Editing an antibody Fv against a Nostocales iron ABC transporter substrate-binding protein

Target sequence, possibly one domain of the protein: MGNITFVKENQEVIAADGANLRQKALQNNIDIYKLFGKMMNCGGYGQCGCCVVEVVEGMENLSPRTDAENRLLKKKPENCRLACQTLVNGPVSVVTKP

Starting Fv, heavy and light chains: VH: QVQLQESGPGLVKPSETLSLTCTVSGGSVSSSNSYWGWIRQPPGKGLEWIGSILGPTETAYNPSLKSRVTISVDTSKNQFSLKMNSMTAADTAVYYCARLEPMRVDSRFGDYVLVFHYWGQGTLVTVSS VL: QSALTQPPSVSGAPGQRVAISCTGSSADVLPGTYVHWYQQLPRTAPKLLIYGSSKRPSGVPDRFSGSQSGTSASLVITGLQPEDEADYFCQSIDFIDDEPVFGTGTKVTVL

The site centers on a helical stretch of the target containing Leu35, Phe36, Lys38, Met39 and Met40, with Gly49, Leu72, Lys74 and Lys76 to one side. The heavy chain and light CDR-L3 meet around target Phe36, while acidic Fv residues pair with target lysines. Numbering is sequential along each chain rather than by an antibody scheme. All structures and binding changes here come from computation, and none has been measured. Each mutant is built on the running best, initially the starting Fv.

1. The heavy Ser52Ile + Glu58Lys + Leu114Ile mutant is predicted to compromise affinity severely and is dropped. The original residues contact target Phe36, Lys38 and Met40, respectively, but the mutant cannot be placed reliably on the target. Reversing the charge of a salt-bridge partner of target Lys38 may cause repulsion, although the edits cannot be separated.

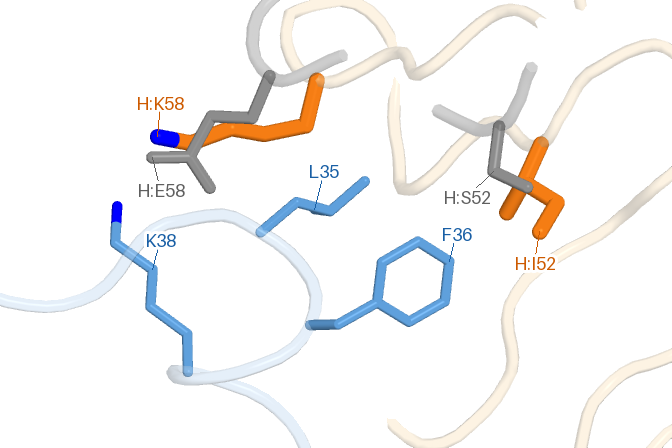
Heavy Glu58Lys and Ser52Ile beside target Leu35, Phe36 and Lys38, with old side chains gray, new ones orange and target residues blue. Each close-up shows one of several predicted models, with close polar atoms joined by dashes; the text follows the consensus of the predictions, so the two can differ.

2. Against the running best, heavy Leu114Ala + light Phe95Leu likely wins on binding, and both edits are kept. In CDR-H3, the smaller alanine still contacts target Met40. In CDR-L3, leucine keeps target Phe36 but trades Gly37, Cys48 and Cys50 for Met40, which light Ile93 now also reaches. Together, the smaller side chains may let the loops settle around this methionine.

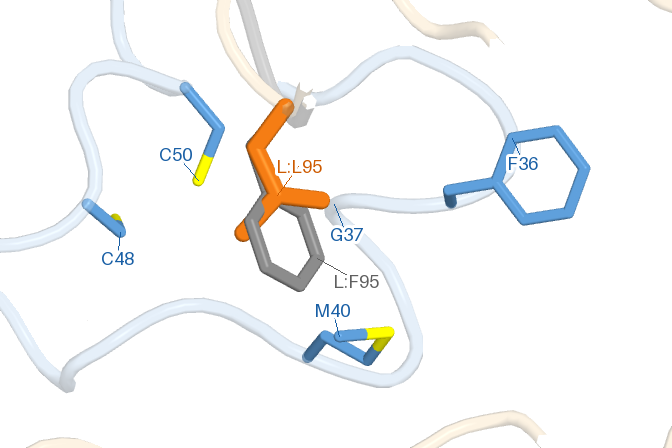
Light Phe95Leu with target Phe36, Gly37, Met40, Cys48 and Cys50.

3. For heavy Asp111Arg, predicted affinity improves over the running best, and the edit is carried forward. Neither residue holds a stable contact with the target from this CDR-H3 position. Heavy Ser52 regains a contact with target Phe36 that lapsed in the previous mutant, but the contacts offer no direct explanation for the gain.

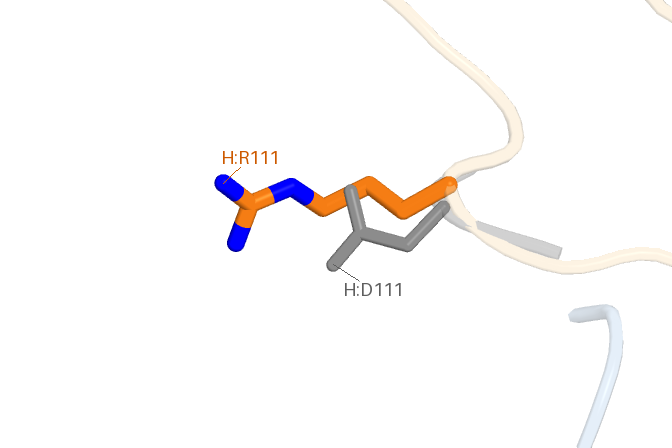
Heavy Asp111Arg, with no target residue near enough to be drawn.

4. On this prediction, heavy Ala60Val + light Asp98Trp would make binding much weaker, so the pair is rejected. Heavy Ala60 rests against target Leu35, and light Asp98 hydrogen-bonds to the backbone of target Leu35 and Phe36. The mutant yields no trustworthy binding geometry. Replacing that compact polar anchor with a bulky indole is a plausible cause.

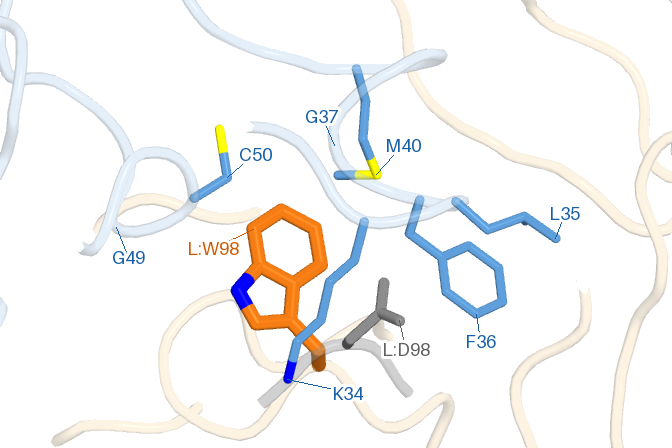
Light Asp98Trp with nearby target residues, including Lys34, Leu35 and Phe36.

5. Heavy Tyr35Phe is predicted to leave affinity about the same and is not adopted. Without the hydroxyl, this CDR-H1 residue loses its hydrogen bond to the backbone of target Leu35, but the ring still lies against target Leu35, Phe36 and Met39. Nonpolar packing therefore appears to be its main contribution.

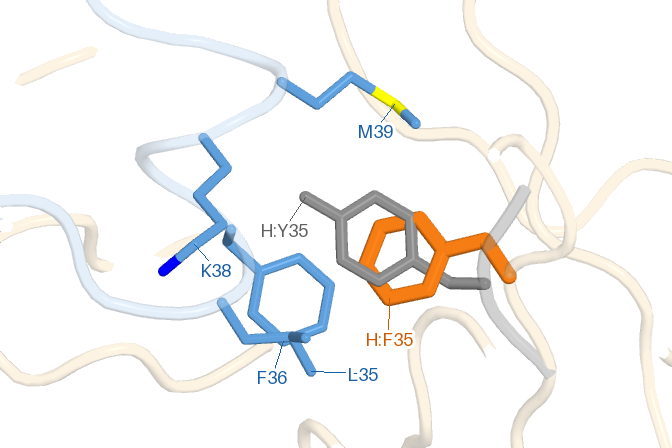
Heavy Tyr35Phe with target Leu35, Phe36, Lys38 and Met39.

6. Heavy Ser34Thr + Tyr35Lys with light Glu99Met likely loses heavily on binding and is discarded. Heavy Lys35 retains only the contact with target Leu35, giving up Phe36, Met39 and the backbone hydrogen bond. The other edits fall at positions that only graze the target. A charge in this hydrophobic patch probably accounts for much of the loss.

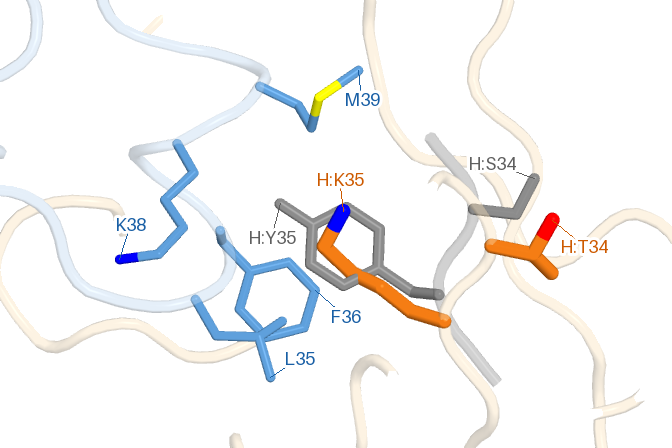
Heavy Tyr35Lys and Ser34Thr with target Leu35, Phe36, Lys38 and Met39.

7. With heavy Tyr112Val + light Pro100Ala, computed affinity improves, and this mutant becomes the running best. In CDR-H3, valine packs against target Met39, which the tyrosine only brushed, while light Ala100 largely withdraws from target Phe36. Heavy Tyr35 gains a hydrogen bond to the target Met39 backbone, and heavy Glu58 a salt bridge to target Lys97. A small shift in seating may underlie the gain.

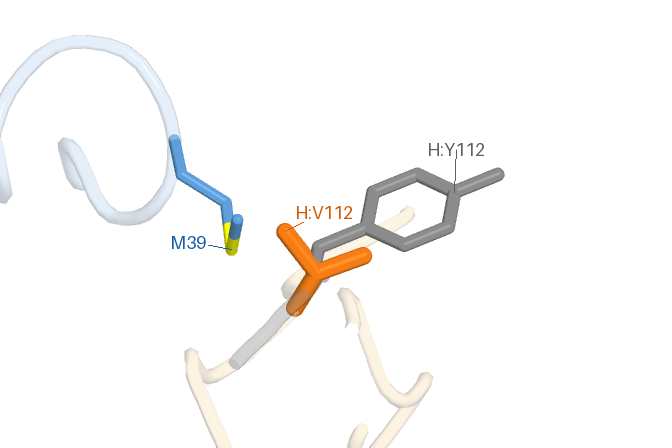
Heavy Tyr112Val beside target Met39.

8. Heavy Ala60Ile + Pro102Ile would make binding weaker in the model and is not kept. Heavy Ile60 reaches target Phe36 as well as Leu35, and heavy Ile102 contacts target Met39 as the proline did. However, the newly gained hydrogen bond and salt bridge disappear, and heavy Leu100 leaves target Phe36. Added bulk or a less constrained CDR-H3 could be responsible.

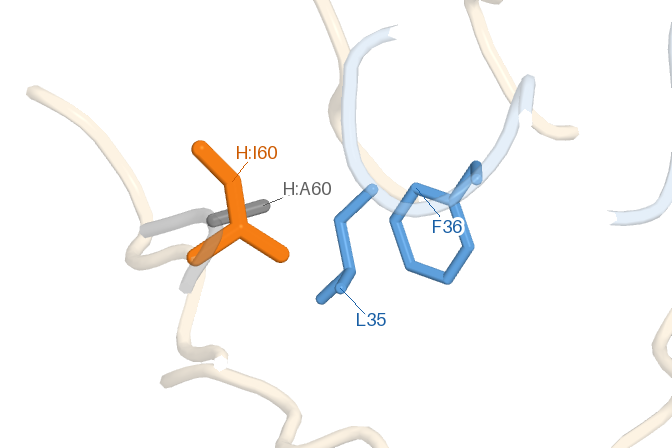
Heavy Ala60Ile with target Leu35 and Phe36.

9. Light Asp97Trp is expected to spare affinity, and the running best stands. This CDR-L3 position exchanges a salt bridge with target Lys76 for packing against target Lys75 and Lys76. An indole can lie along the aliphatic part of a lysine, which may offset the lost charge pair.

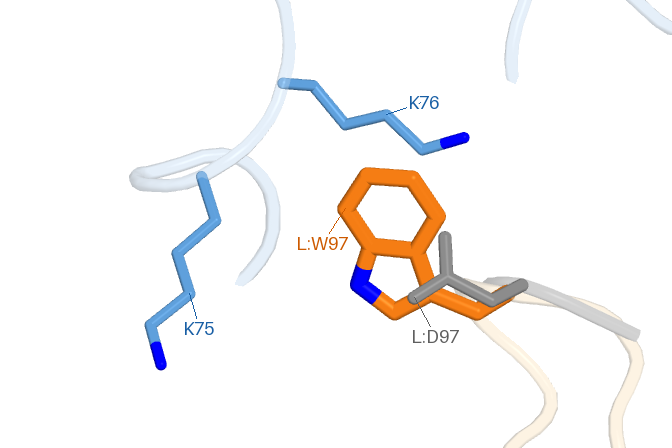
Light Asp97Trp with target Lys75 and Lys76.

10. Against the running best, light Ile96Leu likely ties on binding and is set aside. Isoleucine contacts target Gly49 and Leu72, whereas leucine leans toward target Lys76. This edge of the site seems to accept either hydrophobic shape.

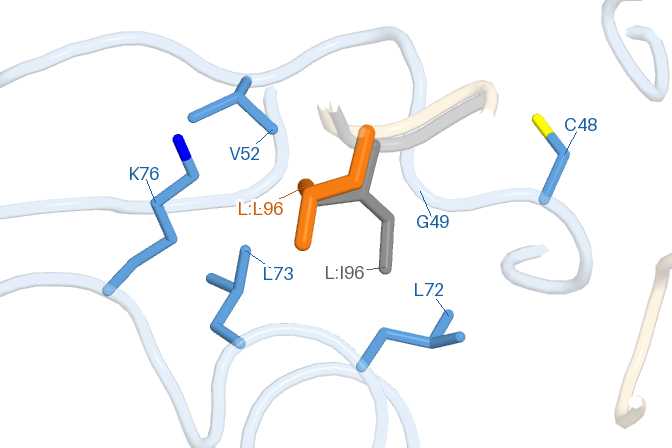
Light Ile96Leu with nearby target residues, including Gly49, Leu72 and Lys76.

11. For heavy Ala60Ser with light Ile93Val + Leu95Phe, predicted affinity declines, and the edits are dropped. Heavy Ser60 and light Val93 keep their predecessors' partners. The restored light Phe95 adds target Gly37, Cys48 and Cys50, and heavy Arg111 hydrogen-bonds to the target Asn41 backbone. The contacts thus do not explain the decline, though it agrees with the earlier gain when leucine arrived at light 95.

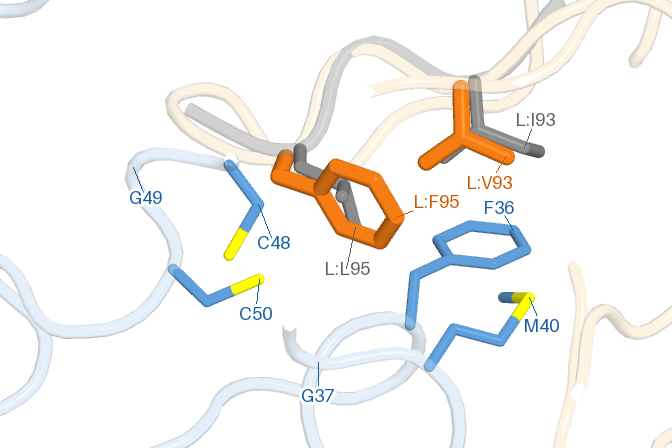
Light Leu95Phe and Ile93Val with target residues including Phe36, Met40, Cys48 and Cys50.

12. On this prediction, heavy Tyr35Met + Ser52Ile would weaken binding, so neither edit is retained. Methionine covers target Leu35, Phe36 and Met39 but lacks the hydrogen bond to the Met39 backbone. In CDR-H2, isoleucine extends from target Leu35 to Phe36, and heavy Glu58 loses target Lys97. Since phenylalanine tolerates the missing hydroxyl, crowding at heavy 52 or methionine's flexibility is the likelier cause.

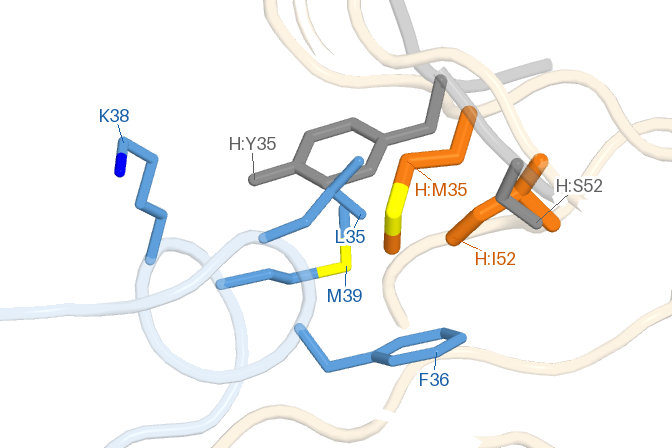
Heavy Tyr35Met and Ser52Ile with target Leu35, Phe36, Lys38 and Met39.

13. Heavy Thr59Ala is predicted to have little effect on affinity and is not carried forward. Both side chains make only marginal contact with target Leu35, suggesting that this CDR-H2 position contributes little.

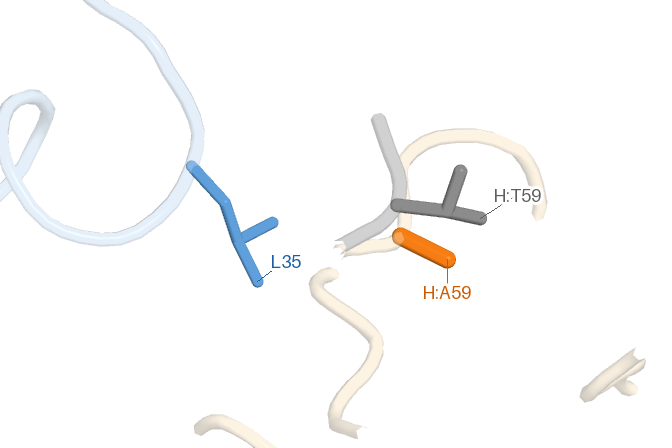
Heavy Thr59Ala near target Leu35.

14. Heavy Glu58Gln with light Ser26Phe + Ile93Phe likely wins on binding and becomes the running best. Glutamine gives up salt bridges to target Lys38 and Lys97 but hydrogen-bonds to Lys38, and it removes a negative charge close to target Asp31. Light Phe93 offers a larger surface to target Phe36 and Met40, while light Phe26, in CDR-L1, makes no lasting contact. Light Asp28 gains target Arg71, and light Ala100 returns to target Phe36. Relieved repulsion and fuller packing may both contribute.

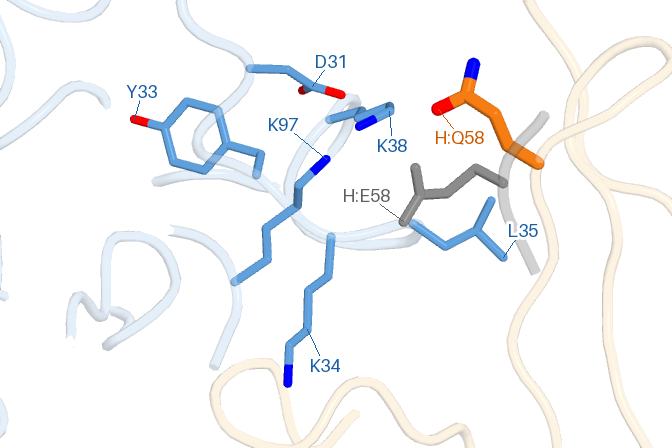
Heavy Glu58Gln with nearby target residues, including Asp31, Lys38 and Lys97.

15. For heavy Tyr35Leu + Thr59Val + Val113Leu, computed affinity shows no real departure from the running best, which stays. Leucine at heavy 35 forfeits the tyrosine's backbone hydrogen bonds yet still covers target Leu35, Phe36 and Met39. The other edited positions remain peripheral. Hydrophobic coverage again appears sufficient, even without a ring.

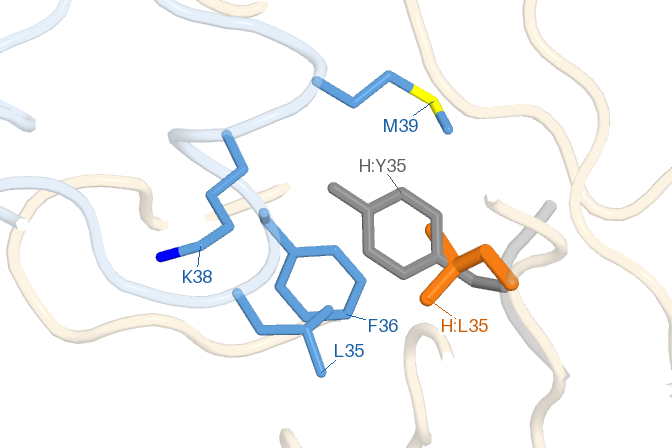
Heavy Tyr35Leu with target Leu35, Phe36, Lys38 and Met39.

16. Heavy Arg111Leu with light Gly32Ser + Asp97Tyr would make binding weaker in the model and is rejected. Heavy Arg111 by now hydrogen-bonds to the target Met40 backbone and touches Cys42, and leucine keeps only the latter contact. Light Ser32 gains a hydrogen bond to the target Gln47 backbone, while light Tyr97 replaces the salt bridge to target Lys76 with packing. Because tryptophan is tolerated at light 97, losing the arginine is a more plausible cause, though it is not isolated.

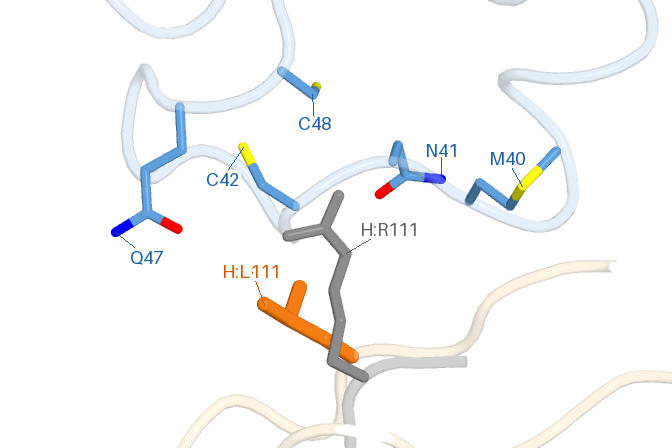
Heavy Arg111Leu with target Met40, Asn41, Cys42, Gln47 and Cys48.

17. Heavy Ser52Phe + light Ile96Asp is predicted to compromise affinity severely and is discarded. Despite its size, heavy Phe52 only skims target Phe36, and heavy Tyr35 loses hydrogen bonds to the target Phe36 and Met39 backbone. Light Asp96 gains a salt bridge to target Lys76 and a backbone hydrogen bond to Lys34, but abandons Gly49 and Leu72. The new polar contacts apparently cannot repay the disturbed packing.

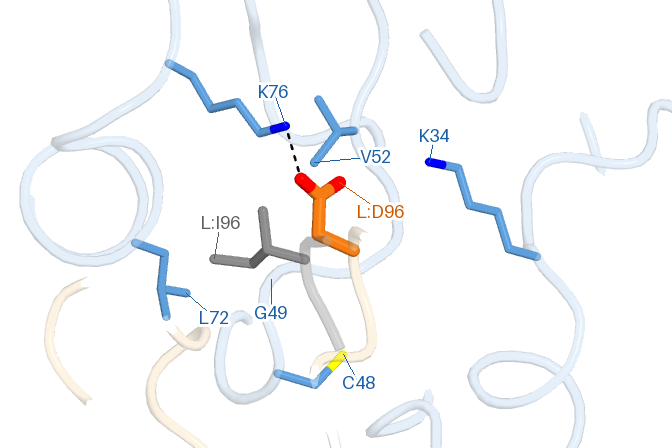
Light Ile96Asp with nearby target residues, including Lys34, Gly49, Leu72 and Lys76.

18. Against the running best, heavy Ala60Val likely ties on binding and is not adopted. Valine adds target Phe36 to the existing Leu35 contact, but heavy Gln58 lets go of target Lys38, and the effects may cancel. Although the background has changed, this tolerance points to light Asp98Trp as the damaging edit in mutant 4.

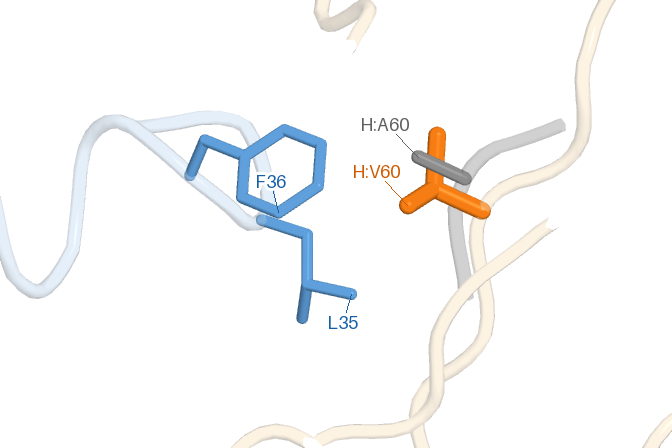
Heavy Ala60Val with target Leu35 and Phe36.

The overall best is mutant 14, predicted to bind far better than the starting Fv through a confidently modelled interface. It carries heavy Glu58Gln + Asp111Arg + Tyr112Val + Leu114Ala and light Ser26Phe + Ile93Phe + Phe95Leu + Pro100Ala.

Final sequence: VH: QVQLQESGPGLVKPSETLSLTCTVSGGSVSSSNSYWGWIRQPPGKGLEWIGSILGPTQTAYNPSLKSRVTISVDTSKNQFSLKMNSMTAADTAVYYCARLEPMRVDSRFGRVVAVFHYWGQGTLVTVSS VL: QSALTQPPSVSGAPGQRVAISCTGSFADVLPGTYVHWYQQLPRTAPKLLIYGSSKRPSGVPDRFSGSQSGTSASLVITGLQPEDEADYFCQSFDLIDDEAVFGTGTKVTVL

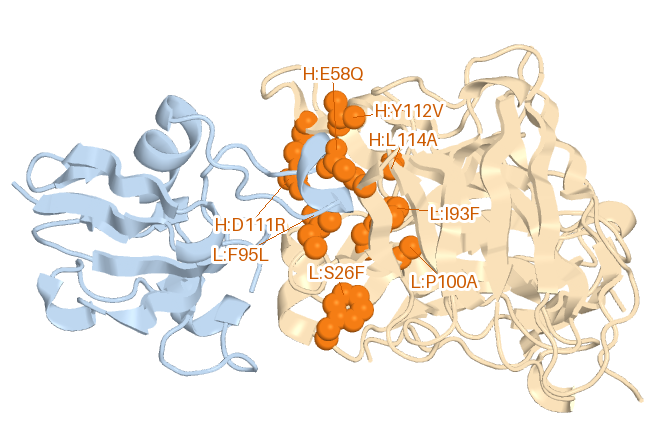
The final complex, with the target pale blue, the Fv pale orange and side chains that differ from the start as orange spheres.

The predictions favor close hydrophobic coverage of target Leu35, Phe36, Met39 and Met40. Heavy 35 suits tyrosine, phenylalanine or leucine, and light Phe93 and Leu95 share target Phe36 and Met40. Compact residues fit around them, namely serine at heavy 52, alanine or valine at heavy 60, valine at heavy 112 and alanine at heavy 114. Light 96 accepts isoleucine or leucine. The favored polar residues are light Asp98 and heavy Arg111 against the target backbone, and neutral heavy Gln58 between target Asp31 and Lys38. Heavy 59 and light 97 are permissive.

Apart from heavy Asp111Arg, these gains arise in combinations, as do all the losses, so most individual assignments are inferences. With that limit, the predictions disfavor charge at heavy 35 or light 96, lysine at heavy 58, larger side chains at heavy 52 and a bulky replacement for light Asp98.